Researcher: The site on HypA, a hydrogenase maturation factor from Porcincola intestinalis, mixes exposed strand edges with greasy patches and charged side chains. How does a minibinder satisfy backbone, hydrocarbon and charge at once?

The target sequence is: MHEMSTIVRMVNLACEAARREGGGRLRSLSIRVGAMTGILPYYLEKYFPEASKGTPAEGAVLKITEVPVTVSCMDCGTVYEPEKTPGRRCPRCGSIRGRVQTGRELMLDQIELEEVPQETGKDL

The starting binder is: QKYIYIITLNYEPEPPEEFDEVPFEKDENGEDGFDLMKKAYAKFLETAPFILKSPPQVTRKPLKNQ

Co-folded model of the target and the binder:
């Protein structure tokens, strides 16, 4: 199931970033998930405790931002949400051609470390 | 005094250009290019590497504990 593999990969990236900053426990992980990905926040949240167990991310808060799909109309430039328009058409001109602007995100964009026991960025 | 370290990252996949444009005209099965693109994008994401798009930014704030 791709939500489990996705959250495992996110946890691994977050833990590696924490280690580079001197270690410590993760307080939170912030991710952005676009609606075009088909990745469901409910399952990411469901699998996160298992994926983080035994890691510095265990017990951290998983913060998920879901990003809707927006496109720019290729005929008139109007930015719209195709999921909210009849036939997914441009609401201004009725065009059936859109250029994706948002909704493809699958991003680890922030972590919080509660405590860094040594100088930040010092790796030997 | 304990601190909270906030690390701003930019780890994400780099989608190919084929995911840039969506034709919304329905095909003979009642699916449009958006429906088809979501299926293809999900498959791309199964194996796409996460790429660090910029150097991490680090901010430090005091942690208020009791």
């Amino acid at each position: 199931m791709h939500e489990m593999s996705t959250i495992v990969r996110m946890v691994n990236l977050a833990c590696e970033a924490a280690r580079r900053e001197g270690g410590g426990r993760l307080r939170s992980l912030s991710i952005r998930v676009g609606a075009m990905t088909g990745i469901l926040p409910y399952y990411l949240e469901k699998y996160f405790p298992e994926a983080s167990k035994g890691t510095p991310a265990e017990g951290a808060v998983l913060k998920i931002t879901e990003v809707p799909v927006t496109v720019s109309c290729m005929d008139c430039g109007t930015v719209y949400e195709p999921e909210k328009t009849p036939g997914r058409r441009c609401p201004r001109c009725g065009s059936i051609r859109g250029r994706v602007q948002t909704g493809r995100e699958l991003m680890l964009d922030q972590i919080e470390l509660e405590e860094v026991p040594q100088e930040t960025g010092k790796d030997l | 005094q304990k601190y909270i370290y906030i690390i701003t990252l930019n780890y994400e996949p780099e989608p190919p250009e084929e995911f840039d444009e969506v034709p919304f005209e329905k095909d003979e099965n009642g699916e449009d290019g958006f429906d088809l693109m979501k299926k293809a994008y999900a498959k791309f994401l199964e194996t796409a590497p996460f790429i660090l798009k910029s150097p991490p930014q680090v901010t430090r704030k005091p942690l208020k504990n009791q």

Modeller: The structures here are computed rather than measured, and every effect rests on how a model rates the predicted interface. The starting design is our first template, the best design so far, against which each candidate is judged.

Researcher: The first candidate carries K38→E, Y41→R and N65→T. Binder K38 forms a salt bridge with target E83, Y41 rests on target M36, T37 and R104, and N65 has no steady contact.

Modeller: Predicted affinity is much lower. The salt bridge is gone, and R41 keeps only its contacts with target R104. Each new charge lies near a like one on the target, which may contribute, but the edits cannot be separated.

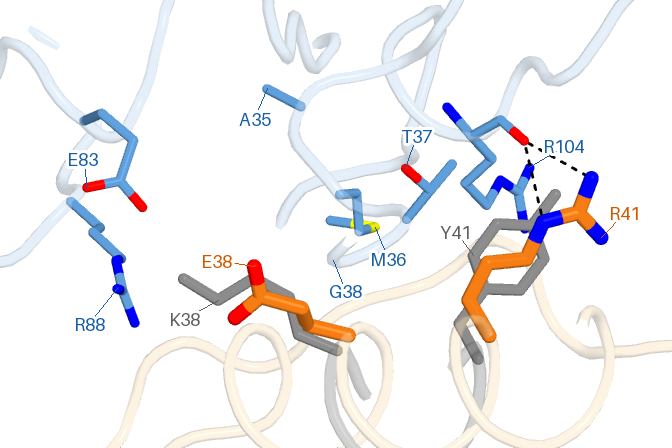
Y41→R and K38→E near target M36, T37, E83 and R104, with old side chains gray, new ones orange and target residues blue. Dashes in these pictures mark polar contacts in a single prediction; some don't hold up in repeat predictions, and the text doesn't count them.

Researcher: What about I7→V, E25→I and Y41→M? Binder I7 lies against target E21, I111 and L113, E25 touches target I96, and Y41 also hydrogen bonds to the backbone of target R104.

Modeller: This candidate is predicted to bind more weakly. V7 and I25 keep the same partners, while M41 loses the hydrogen bond and target M36. Methionine has no ring or hydroxyl, so it is a plausible cause, though not an isolated one.

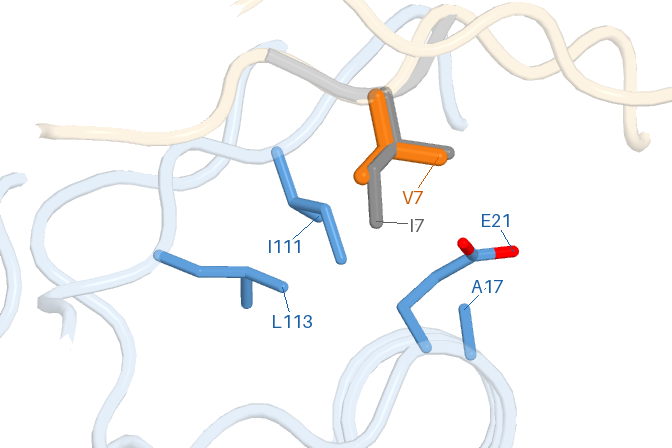
I7→V beside target A17, E21, I111 and L113.

Researcher: Binder P13 sits against target L106. What does P13→K do?

Modeller: Predicted binding is essentially unchanged. Lysine has the backbone NH that proline lacks, and it forms a backbone hydrogen bond with target L106. However, binder L45 loses that leucine and A48 loses its bond to target R9, perhaps offsetting the gain.

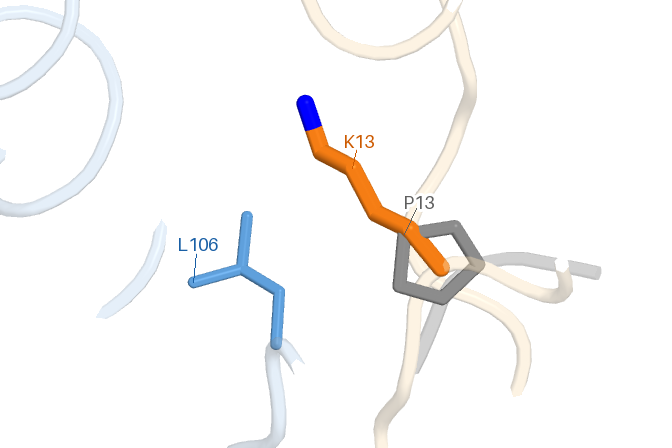
P13→K beside target L106.

Researcher: And V22→R? The backbone of binder V22 pairs with target G98.

Modeller: The modelled interaction gets weaker. R22 has no steady contact, and binder F19 and D20 lose backbone hydrogen bonds to target R104 and V100. Valine favors an extended strand, so it may help hold this stretch in place.

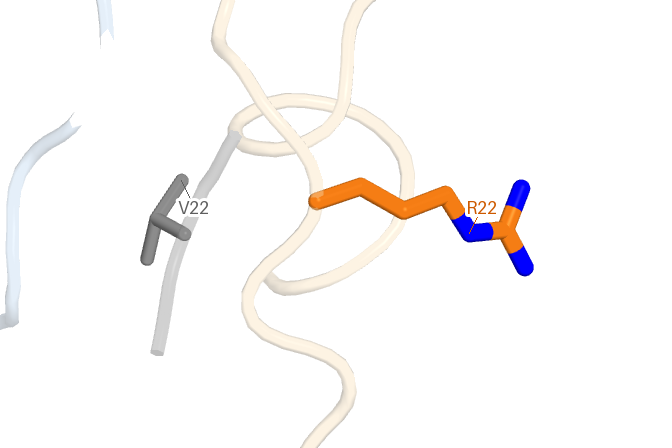
V22→R with the old binder laid onto the new pose, and no target residue near enough to draw.

Researcher: Next come I6→K, E12→I and P49→D. Binder I6 touches target Q110, E12 lies on target M107, and P49 grazes target R9.

Modeller: Predicted binding is greatly reduced. K6 adds a contact with target E112, I12 stays on M107, and D49 has no steady partner. Nearby, binder Y11 lets go of target L108, and L9 of target I111. That suggests a disturbed loop, without showing which edit is responsible.

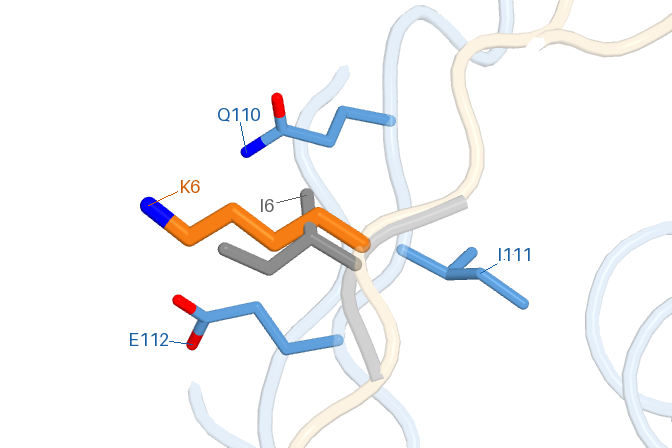
I6→K beside target Q110, I111 and E112.

Researcher: Binder F19 hydrogen bonds through its backbone to target R104. How does F19→E fare?

Modeller: It is computed to be unfavorable. Glutamate might seem a natural partner for arginine, but E19 hardly reaches target R104 and the hydrogen bond disappears. The phenylalanine may help shape the loop that presents this backbone.

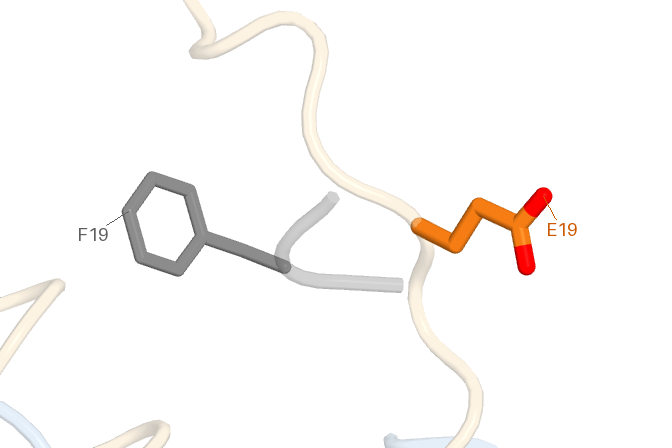
F19→E with the old binder laid onto the new pose, and no target residue near enough to draw.

Researcher: What of I4→L, where the binder's isoleucine lies against target R27 and E112?

Modeller: Predicted affinity stays about level. Leucine touches the same residues, so the exact branching appears to matter little here. The template is still the starting design.

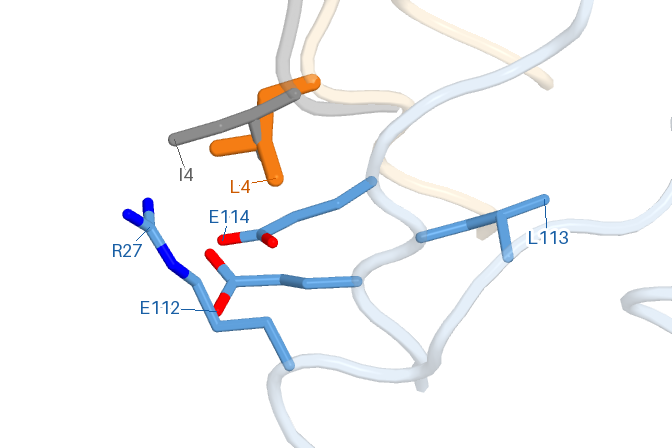
I4→L beside target R27 and E112.

Researcher: Binder Y11 contacts target L13 and L108 and pairs with the L108 backbone. What happens with Y11→N?

Modeller: The candidate is predicted to bind more weakly. N11 keeps target L13 but loses both interactions with L108, and binder L9 comes off target I111. A small polar amide is probably a poor substitute for a ring between leucines.

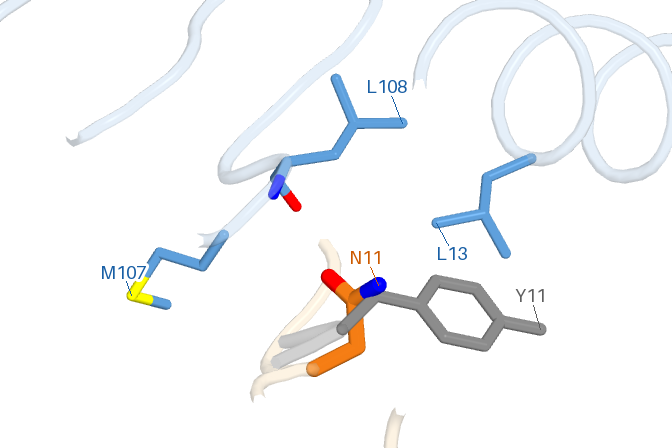
Y11→N beside target L13, M107 and L108.

Researcher: And E25→V, at the binder position that touches target I96?

Modeller: Predicted binding is about the same. Valine keeps that contact, as isoleucine does in the earlier combination. The position seems to need no charge, yet gains nothing evident from being greasier.

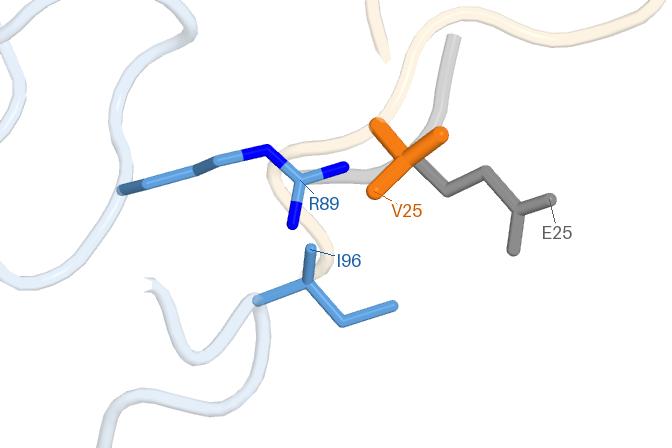
E25→V near target R89 and I96.

Researcher: Now take Y5→L, N10→K and V58→I. Binder Y5 pairs with the backbone of target L113, N10 brushes target M107 and L108, and V58 only just reaches target E21.

Modeller: This candidate is predicted to bind more tightly and becomes the template. L5 keeps the backbone pairing and nestles against target L113 and E115, I58 settles on target E21, and K10 lightly touches target D109 as well. Binder R60 also gains a salt bridge with target E115. Closer packing is a likely reason, but the credit belongs to the set.

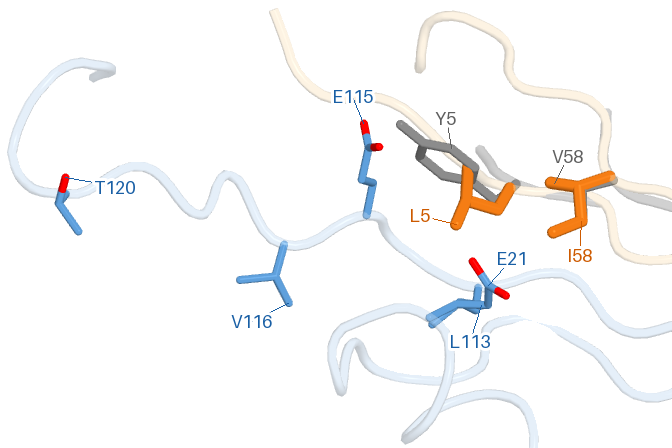
Y5→L and V58→I near target E21, L113 and E115.

Researcher: On that template, binder E12 lies on target M107. What does E12→V do?

Modeller: Predicted affinity is lower. Valine still touches target M107, so the contacts offer little explanation. Both it and the earlier isoleucine branch close to the backbone, which might suit this loop poorly.

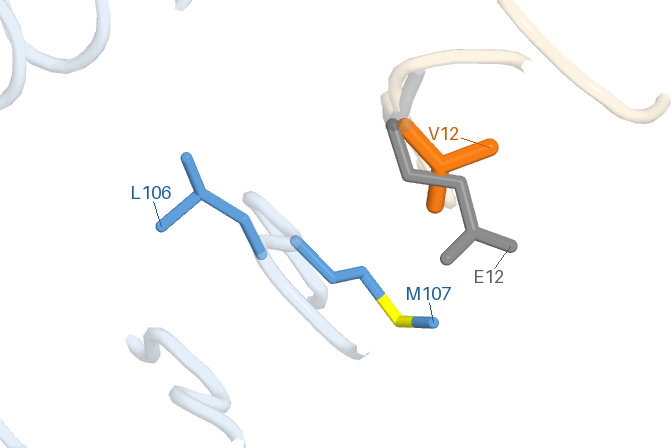
E12→V beside target L106 and M107.

Researcher: Binder T8 makes only glancing contact with target D109 and Q110. What about T8→N?

Modeller: The modelled interaction is about as strong as before. Asparagine hydrogen bonds to target Q110, but an exposed bond may do little more than replace one with water. The edit is not kept.

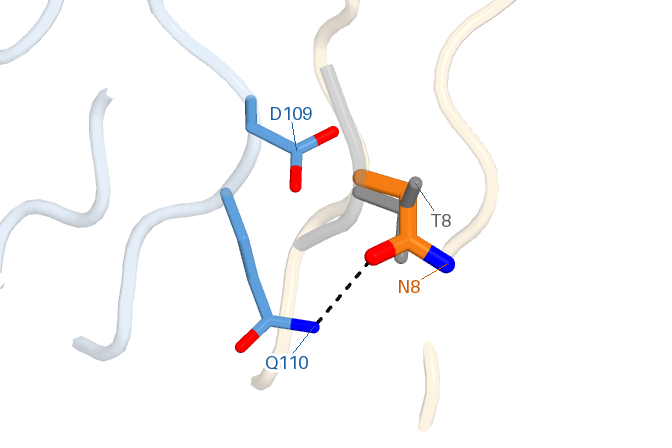
T8→N beside target D109 and Q110.

Researcher: Consider L45→K, E46→L and P49→K. Binder L45 rests on target T37 and L106, while E46 and P49 skim target R9.

Modeller: The combination is computed to be strongly unfavorable. K45 keeps its neighbors, adds target I39 and hydrogen bonds to target R9 and T37. L46 meets target H2, and K49 stays marginal. Meanwhile, binder Y41 loses target M36. Placing a charge among hydrophobic residues may cost more than the new bonds repay, though any of the edits could contribute.

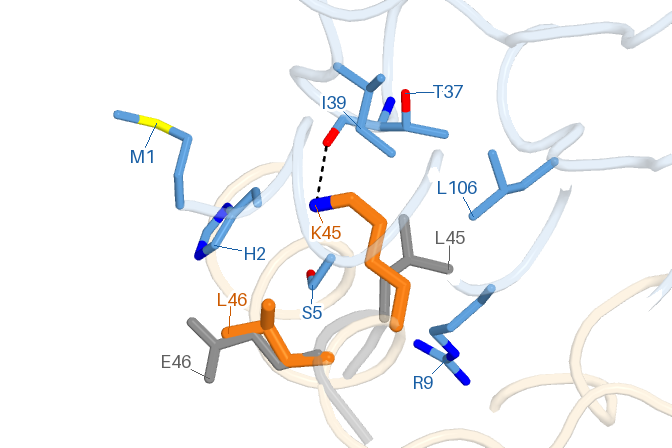
L45→K and E46→L near target H2, R9, T37, I39 and L106.

Researcher: How does V22→R behave on the present template, where binder V22 still pairs with target G98?

Modeller: Predicted binding is reduced here too. R22 loses the pairing and only grazes target I96 and G98. The neighboring bonds survive this time, so the lost link to G98 is the common feature and the likelier cause.

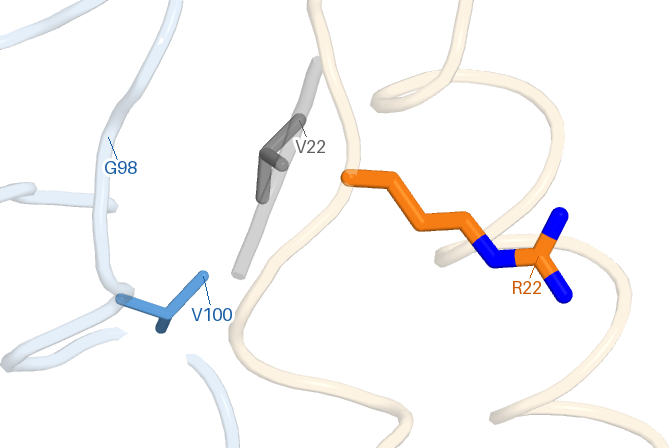
V22→R near target G98 and V100.

Researcher: Binder E21 lies against target M74 and R99, with salt bridges to target R97 and R99. What follows from E21→F?

Modeller: Predicted affinity hardly moves. The salt bridges go, but the ring still contacts target M74 and R99. Either those bridges are worth little or aromatic packing makes up for them. The template keeps glutamate.

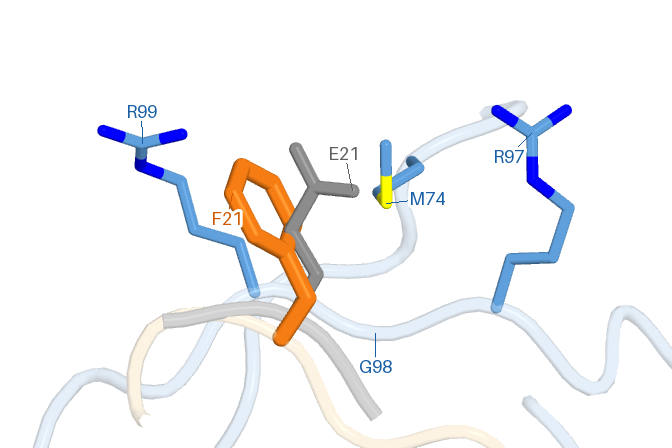
E21→F beside target M74, R97 and R99.

Researcher: And P23→S? The binder's proline scarcely touches target I96.

Modeller: Predicted binding is improved, and this becomes the template. Serine touches target I96 just as lightly, but binder V22 now packs against target G98. Proline restricts the backbone, so removing it may let this short strand settle against the target.

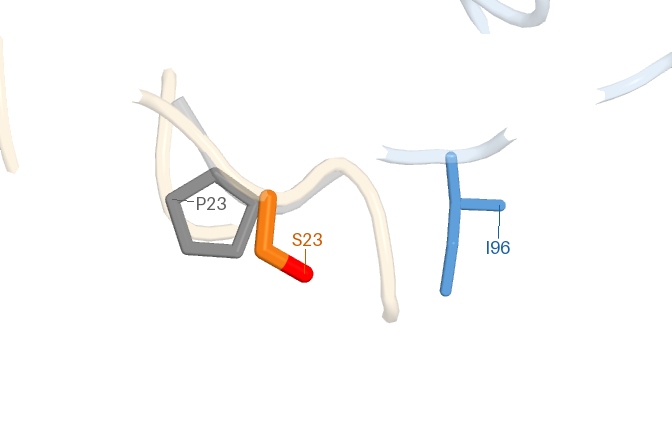
P23→S near target I96.

Researcher: With S23 in place, what does T8→N do? Binder T8 still sits at the fringe of target D109 and Q110.

Modeller: Predicted binding is again effectively unchanged. The hydrogen bond to target Q110 reappears without an evident benefit, so T8 stays.

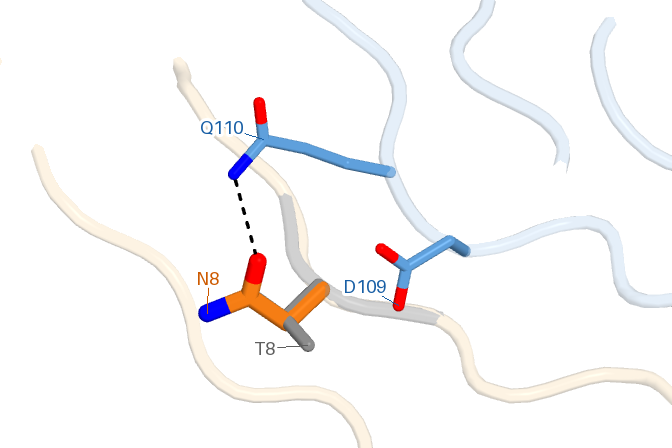
T8→N beside target D109 and Q110.

Researcher: What about I4→R, F24→K and A42→E? Binder I4 touches target R27, F24 sits among target V71, P82, R88 and I96, and A42 brushes target H2 and T37.

Modeller: The modelled interaction gets far weaker. R4 forms a salt bridge with target E112 but lies near the positive R27, and binder Y3 loses its backbone pairing with target E115. K24 keeps its backbone bond to target I96 but no longer reaches V71, and E42 meets target T37 and G38. Lysine probably suits the phenylalanine's largely hydrophobic pocket badly, although its share is not isolated.

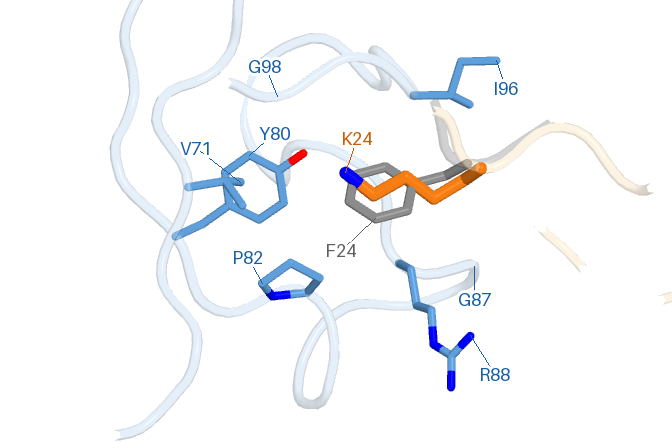
F24→K among target V71, P82, R88 and I96.

Researcher: Which design is best overall?

Modeller: It is the template carrying Y5→L, N10→K, V58→I and P23→S. It is predicted to bind much more tightly than the start, with a confidently modelled interface.

Its sequence is: QKYILIITLKYEPEPPEEFDEVSFEKDENGEDGFDLMKKAYAKFLETAPFILKSPPQITRKPLKNQ

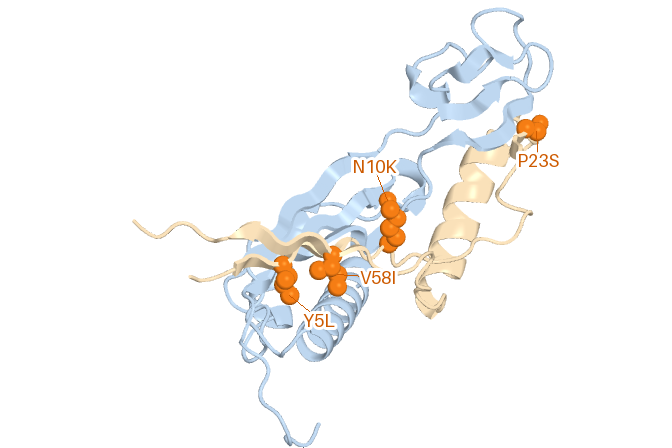
The whole final complex, with the target pale blue, the binder pale orange and side chains that differ from the start as orange spheres.

Researcher: So what does this target want from a binder?

Modeller: The predictions favor backbone pairing along two stretches. Binder Y3 to Y11 runs beside target L108 to E115, with hydrophobic side chains at 5, 7 and 9 and a ring at 11. Binder D20, V22 and F24 pair with target V100, G98 and I96, and there the predictions favor valine at 22, serine over proline at 23 and phenylalanine at 19. They also prefer glutamate to valine at 12.

Binder F24, F34, Y41, L45 and F50 cover hydrophobic patches, though the evidence for 24, 41 and 45 comes from combined edits, and 34 and 50 are untested. Salt bridges surround them, including binder K38 with target E83 and binder R60 with target E115.

Leucine at 4, asparagine at 8, lysine at 13, phenylalanine at 21 and valine at 25 are each tolerated without a predicted gain. The predictions argue against putting charges into the hydrophobic patches, shrinking Y11 to a polar residue, or disturbing the backbone pairing.